The target is a macroglobulin domain-containing protein from a Methanosarcinales archaeon, possibly just one domain of it.

Target sequence: MREYDAGETAYIEIETRDKYDDLVDPSSVTIDIFDTNGNKVSTGSAARKGTGNYFYTYTIPATAVSASTYTAKATVINSSDFVTIKRARFKVRR

Starting nanobody, numbered sequentially along the chain: QVQLQESGGGLVQAGGSLRLSCAASGSIGTDNIMGWYRQAPGKEREFVAGILDTGYTKYADSVKGRFTISRDNAKNTVYLQMNSLKPEDTAVYYCAVQNIRNEDEYSVPLTEFDYWGQGTQVTVSS

Predicted complex (target, then binder):
Amino acid sequence: MREYDAGETAYIEIETRDKYDDLVDPSSVTIDIFDTNGNKVSTGSAARKGTGNYFYTYTIPATAVSASTYTAKATVINSSDFVTIKRARFKVRR
Amino acid sequence: QVQLQESGGGLVQAGGSLRLSCAASGSIGTDNIMGWYRQAPGKEREFVAGILDTGYTKYADSVKGRFTISRDNAKNTVYLQMNSLKPEDTAVYYCAVQNIRNEDEYSVPLTEFDYWGQGTQVTVSS
Repeated sequence: MREYDAGETAYIEIETRDKYDDLVDPSSVTIDIFDTNGNKVSTGSAARKGTGNYFYTYTIPATAVSASTYTAKATVINSSDFVTIKRARFKVRR
Repeated sequence: QVQLQESGGGLVQAGGSLRLSCAASGSIGTDNIMGWYRQAPGKEREFVAGILDTGYTKYADSVKGRFTISRDNAKNTVYLQMNSLKPEDTAVYYCAVQNIRNEDEYSVPLTEFDYWGQGTQVTVSS
């Protein structure tokens, strides 16, 4: 699990693949960031850095509680009528 | 168990508008796909529109530009605004829901649903 200090910028990376496991550009990649209580604190489109490679940044509040856990949820829409959900967690160090 | 309650169907003249609503209750999570299907007499049930909790939408080609799907996530309610209605839109319209599982990685079709309402009749007269 990645760890960050309060006030640090978390860097979330997403790979997007088709049903043949090839890197492809999907129709959209949406990121939602949830705090430890499940509240949505950020949402937006991931930026493309290459074919099937996307990223999103979230600056953790300086007031964030030590040891709290955040969830990054990626919603990927591909051209084949599937939605893929990916979840990863990161933690506030101190 | 998911319960779906549809409303807003009725009789309308061609060119008119209707708005359907469907509230979902029961074992429904916050991550879900809601949508609408329709079935005309003697035909198979067909996909009309779907919407994710993120707001992403998909439409059948036959309704693009005329129908708008939307949702209120706080109420687990999906809406279908139907404009420029044609007699061929006459059908029973079904609300549908699929829960997205709480796994770290999960794929689901946008056009397949687990739970269905009882349907509401839409009749478009010429």

All structures here, and all verdicts on whether binding improves, declines or holds steady, are computed rather than measured.

## Step 1: Y56K

Y56K, in the binder's CDR2, is predicted to be severely damaging. The tyrosine rests against I77 on a target strand, whereas the lysine variant yields no reliable model of the complex. A flexible, charged side chain is probably a poor replacement for a broad ring on this hydrophobic spot. The starting design stays.

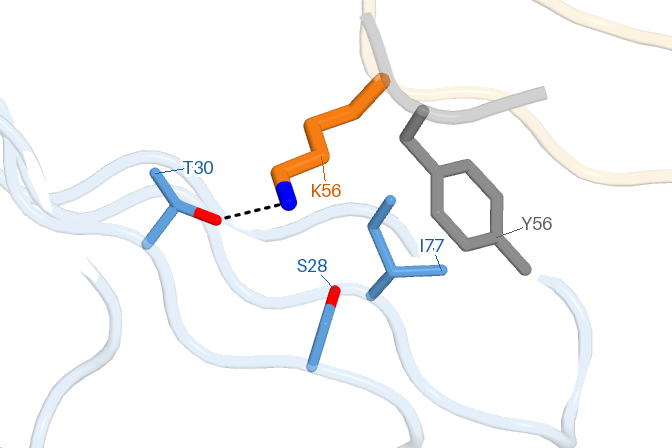
Y56K beside target S28, T30 and I77, with the old side chain gray, the new one orange and target residues blue. Each close-up shows one of several predicted models, with close polar atoms joined by dashes; the text counts only contacts that most of the models share.

## Step 2: Y106H

With Y106H in CDR3, the modelled interaction gets stronger. Y106 makes a main-chain hydrogen bond with target I85, while H106 only grazes target V83 and T84. Binder D31 gains packing on target I85 and binder S107 on target F82, but binder R101, E103 and D104 lose their hydrogen bonds to target R87. That mixed exchange does not readily explain the gain. Y106H is carried forward in the best design so far.

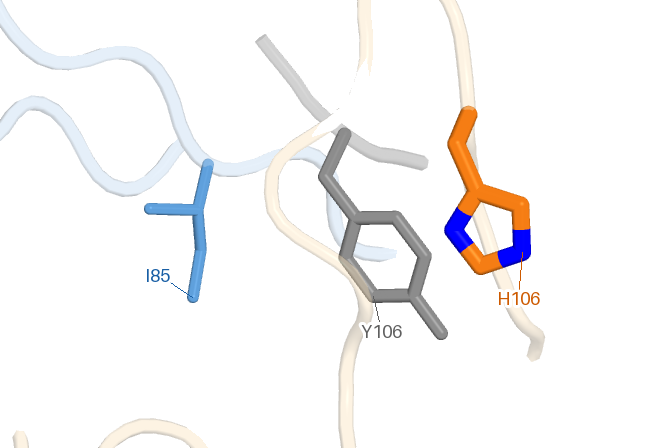
Y106H with target I85.

## Step 3: I33V/Y56S

I33V/Y56S is far inferior by the score and is dropped. I33 in CDR1 packs against target V83, and Y56 now hydrogen-bonds to target D81 as well as covering I77. The variant cannot be placed with confidence. Both substitutions remove hydrophobic bulk, which could leave the target's strands poorly covered, but their effects cannot be separated.

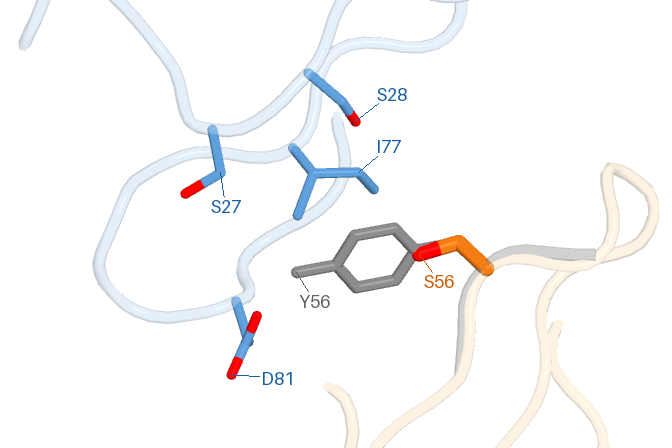
Y56S laid onto the earlier pose, with target S27, S28, I77 and D81.

## Step 4: Q98H

Q98H, near the start of CDR3, is predicted to be tolerated, with about the same result as the best design so far. Neither glutamine nor histidine keeps a lasting contact with the target, which fits the lack of effect. The substitution is not adopted.

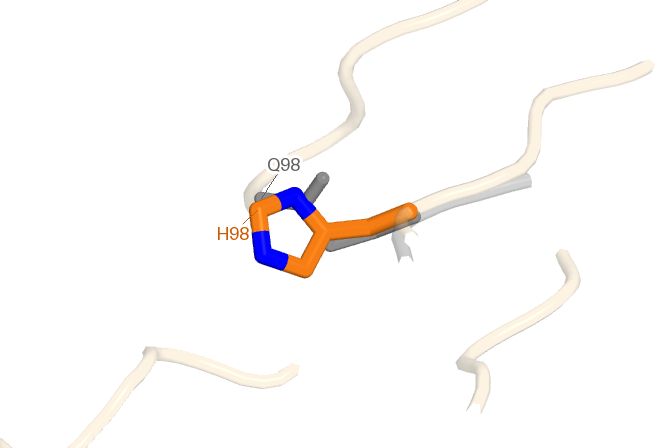
Q98H, with no target residue close enough to draw.

## Step 5: P109R

The modelled interaction gets much weaker with P109R in CDR3. The proline lies against the ring of target F82, and with arginine no dependable pose emerges. Proline also restricts the backbone, so in this sequence it may help hold the loop in shape. The design from step 2 stands.

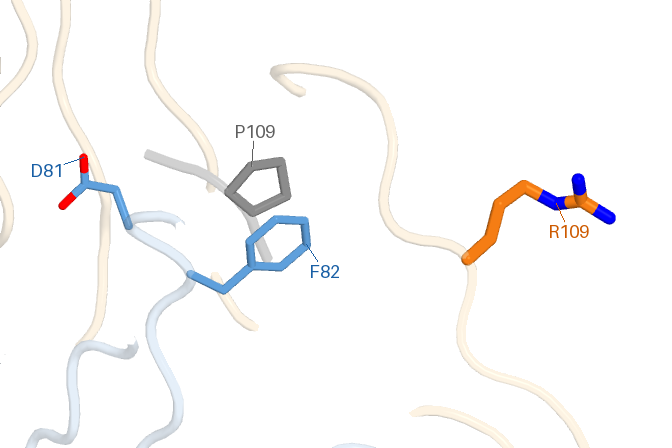
P109R laid onto the earlier pose, with target D81 and F82.

## Step 6: G29F/P109R

G29F/P109R is predicted to be heavily damaging and is discarded. G29 in CDR1 has no stable target contact, binder P109 packs on target F82, and the variant's placement is uncertain. P109R alone already does this much harm, so we learn only that phenylalanine at 29 does not rescue it.

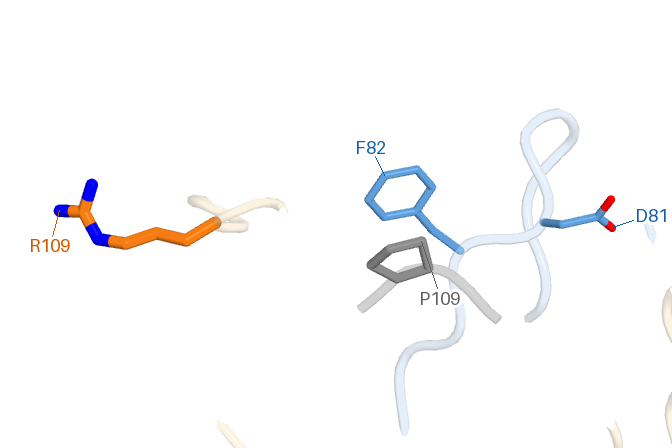
P109R from the G29F/P109R variant, laid onto the earlier pose with target D81 and F82.

## Step 7: R101P/H106Y

R101P/H106Y, both in CDR3, is inferior by the score and is not kept. R101 has no steady contact, whereas P101 accepts a backbone hydrogen bond from target R87. Y106 trades histidine's light touch on target V83 and T84 for main-chain pairing with I85.

The pose shifts: binder E103 and D104 regain their bonds to target R87, binder E105 packs on target K86, and binder D31 leaves target I85. These contacts look favorable on balance and do not account for the decline.

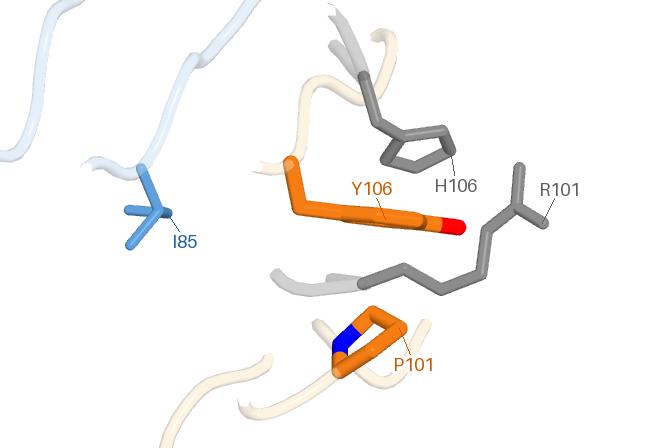
R101P and H106Y with target I85.

## Step 8: L52Y/P109L

L52Y/P109L makes the modelled interaction far weaker and is rejected. L52 in CDR2 sits on target I77 and V83, and binder P109 on target F82; the variant has no trustworthy pose. Both replacements can make hydrophobic contacts, so shape or loop flexibility may be the trouble. Either could be responsible.

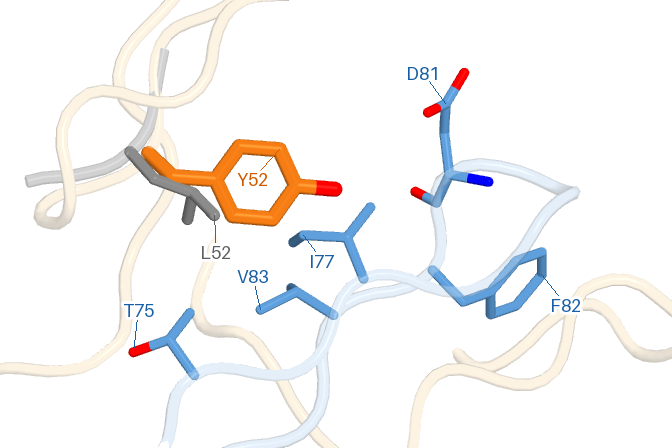
L52Y laid onto the earlier pose, with target T75, I77, D81, F82 and V83.

## Step 9: N102R/V108A

The CDR3 pair N102R/V108A is predicted to be damaging and is left behind. N102 packs on target I85, while R102 brings a positive charge close to target R87. A108 keeps valine's main-chain hydrogen bond with target V83, which needs no particular side chain.

Binder E105 gains packing on target T84 and K86, and binder H106 pairs with the backbone of target I85. Repulsion between the arginines plausibly outweighs these gains, although the smaller side chain at 108 could also cost something.

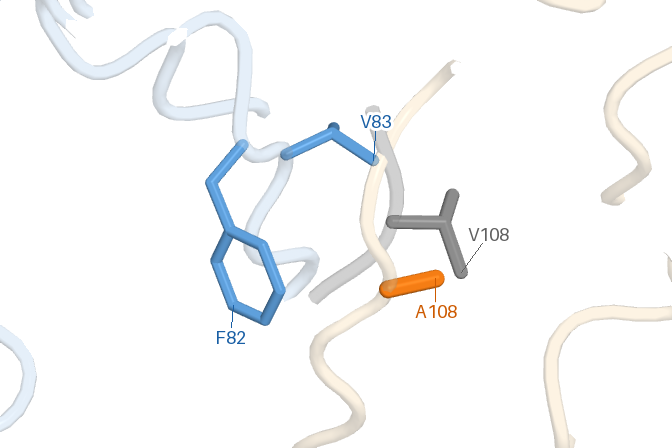
V108A with target F82 and V83.

## Step 10: T30V/S107A

T30V/S107A is predicted to be tolerated, with no clear change. At position 30 in CDR1, threonine and valine both just brush target R87. At 107 in CDR3, serine and alanine both pack on target F82. Each substitution gives up a hydroxyl, and neither hydroxyl seems essential here. The best design so far remains that of step 2.

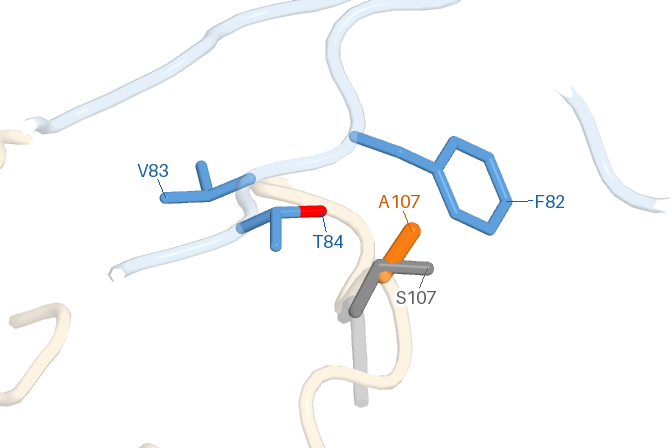
S107A with target F82, V83 and T84.

## Step 11: L52Y/D53R

The modelled interaction gets weaker with L52Y/D53R in CDR2. Y52 keeps leucine's contact with target V83 but exchanges I77 for T75. Binder D53 forms a salt bridge with target K73 while lying near the like-charged target D32. R53 reverses this, pairing with D32 and facing K73, so one repulsion replaces another.

Binder E103 and D104 gain bonds to target R87, and binder E105 packs on K86. However, binder D31, T54 and S107 lose their packing on target I85, T75 and F82, respectively. That loss may explain the result, though it cannot be pinned on one substitution. Neither is kept.

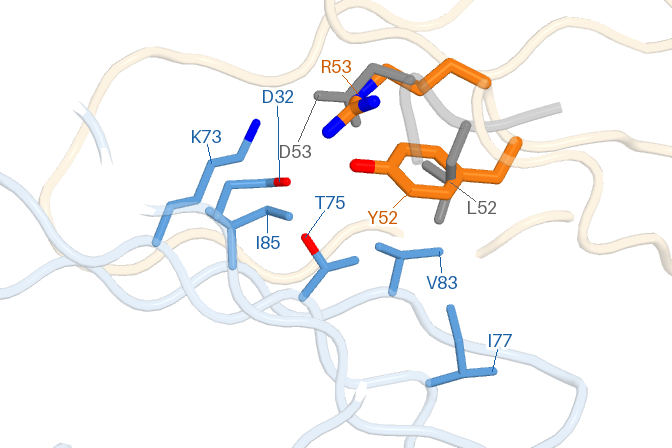
L52Y and D53R with target D32, K73, T75, I77, V83 and I85.

## Step 12: D31Y/L110S

D31Y/L110S is greatly inferior by the score and is set aside. D31 in CDR1 forms salt bridges with target K73 and R87 and packs on I85. L110 in CDR3 both packs on target D81 and pairs with its backbone. The variant finds no convincing pose. Removing an acid from between two basic residues and shrinking the leucine are both plausible causes.

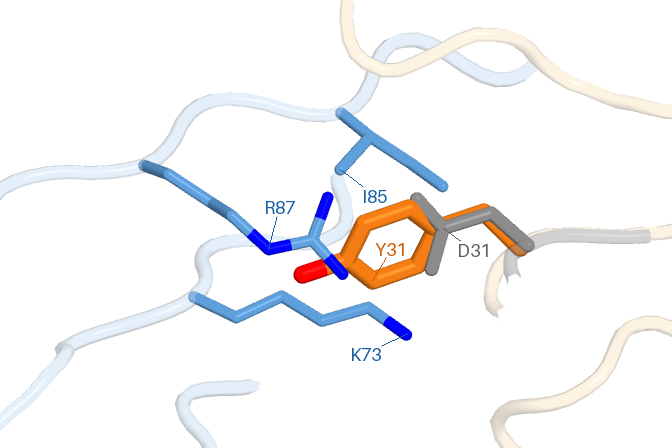
D31Y laid onto the earlier pose, with target K73, I85 and R87.

## Step 13: N102D/H106Y

N102D/H106Y, in CDR3, is predicted to be very damaging and is not retained. Beforehand, binder N102 packs on target I85 and binder H106 lightly touches target V83 and T84; afterwards, the complex cannot be modelled reliably.

An acid might seem suited to the nearby target R87, but it would also sit by hydrophobic I85 and extend the binder's acidic run of E103, D104 and E105. Position 102 may prefer a neutral residue, though both charged replacements come with a second substitution.

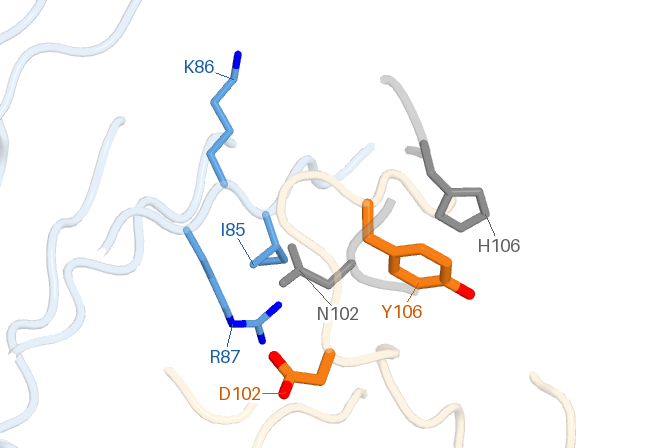
N102D and H106Y with target I85, K86 and R87.

## Step 14: L52S

L52S in CDR2 weakens the modelled interaction. Leucine covers target I77 and V83, whereas serine only skims target I85, and the binder adopts a different pose. A small polar side chain probably cannot fill the space over this hydrophobic patch. Leucine stays.

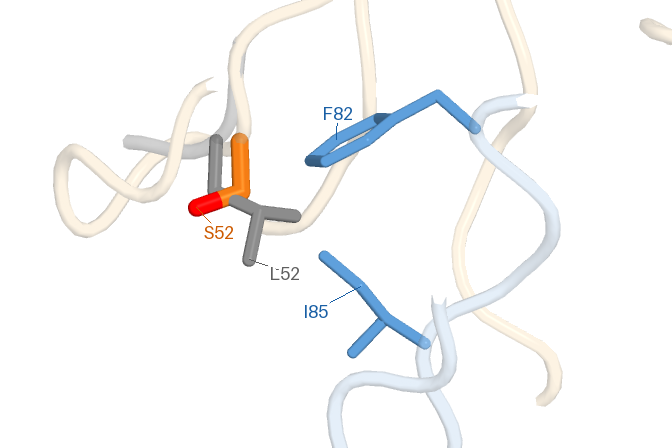
L52S with target F82 and I85, with the old binder laid onto the new pose.

## Step 15: Y56M/I100V

By the score, Y56M/I100V is far inferior, and it goes no further. Binder Y56 packs on target I77 and hydrogen-bonds to D81, while I100 in CDR3 lies on target V83 and I85. No well-defined pose remains. Methionine lacks the ring and hydroxyl, and valine has less reach than isoleucine. The blame cannot be divided, but the result fits the earlier losses when Y56 is replaced.

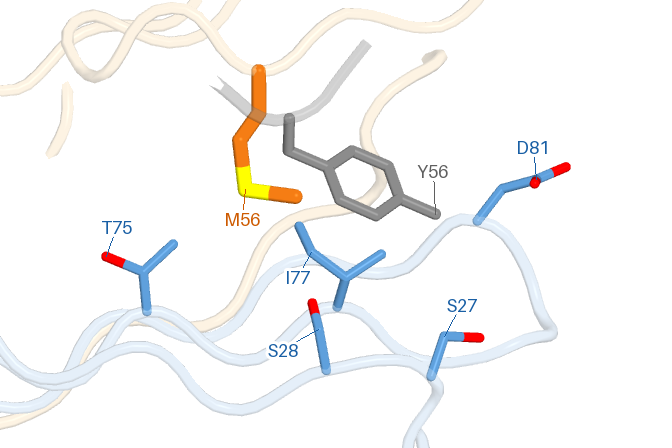
Y56M with target S27, S28, T75, I77 and D81.

## Step 16: R101P/P109R

R101P/P109R, in CDR3, is predicted to be advantageous. Where R101 has no lasting contact, P101 makes a backbone hydrogen bond to target R87. R109 preserves proline's packing on target F82 and adds a salt bridge with D81 in the adjoining target loop. Binder Y56 and K58 gain hydrogen bonds to target S80, on which Y56 also packs. Binder D31, L52 and T54 lose packing on target I85, V83 and T75, respectively.

P109R alone is very damaging on this same background, so R101P changes its effect. Perhaps proline at 101 supplies loop rigidity that is lost at 109. The pair is carried forward in the best design so far.

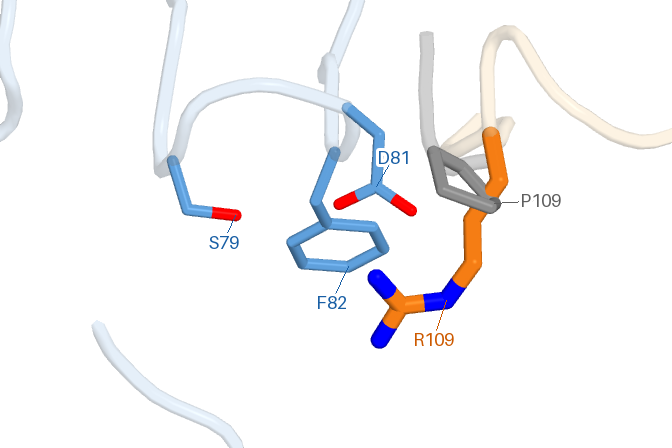
P109R with target S79, D81 and F82.

## Step 17: L52K

With L52K in CDR2, the modelled interaction becomes much weaker. Leucine now makes only glancing contact with target T75 and V83, yet the lysine variant has no credible pose. Placing a charge over this largely nonpolar surface is probably costly, even where the original contact is light. The design from step 16 stands.

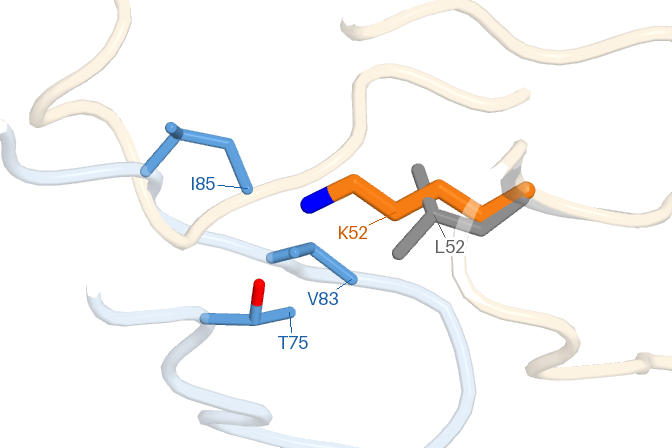
L52K laid onto the earlier pose, with target T75, V83 and I85.

## Step 18: Q98H/H106Y

Q98H/H106Y, in CDR3, is superior by the score and is kept. Neither residue at 98 holds a steady target contact. Binder H106 already pairs with the backbone of target I85 in this design, and Y106 does the same, so the contacts leave the gain unexplained. Q98H is neutral on the earlier background, where histidine is preferred at 106, but neither substitution is tested alone on this one.

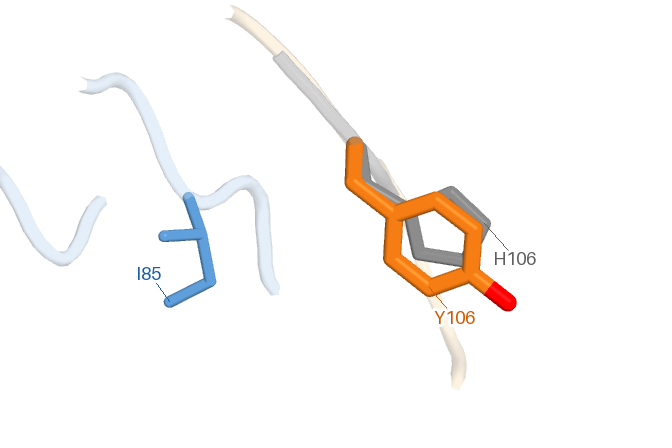
H106Y with target I85.

## The resulting design

The best design overall comes from step 18: QVQLQESGGGLVQAGGSLRLSCAASGSIGTDNIMGWYRQAPGKEREFVAGILDTGYTKYADSVKGRFTISRDNAKNTVYLQMNSLKPEDTAVYYCAVHNIPNEDEYSVRLTEFDYWGQGTQVTVSS

It differs from the start by Q98H/R101P/P109R, with tyrosine restored at 106. It is far superior to the start by the score, and its interface is predicted with confidence.

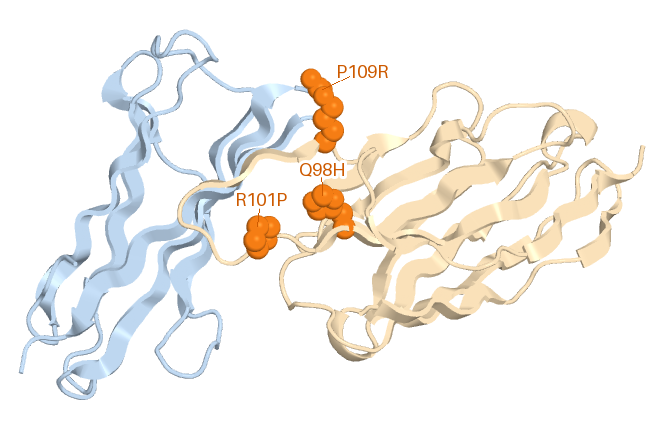
The whole final complex, with the target pale blue, the binder pale orange and side chains that differ from the start as orange spheres.

## What this target wants

The predictions favor a CDR3 that runs along the target's strand and into the adjoining loop. Binder D104, Y106, V108 and L110 pair main chain to main chain with target R87, I85, V83 and D81, and binder P101 and E103 add backbone bonds to R87. Since these bonds depend on loop shape, substitutions here are best judged in combination: arginine at 109, which reaches target D81 and F82, is favored only alongside proline at 101.

The target's basic residues are met by acids in the models: binder D31 with K73 and R87, D53 with K73, E105 with K86, and D104 with R89. Its hydrophobic residues are met by sizeable nonpolar or aromatic side chains, with binder Y56 on I77, I100 on I85 and L110 on V83. Binder Y56 and K58 also hydrogen-bond to target S80. Binder positions 30 and 107 accept conservative changes.

The predictions argue most directly against lysine at binder 56, serine or lysine at 52, and replacing P109 with arginine on its own. With less certainty, because the evidence comes from paired substitutions, they also favor keeping the acids at 31 and 53, the bulk at 33, 100 and 110, and a neutral residue at 102.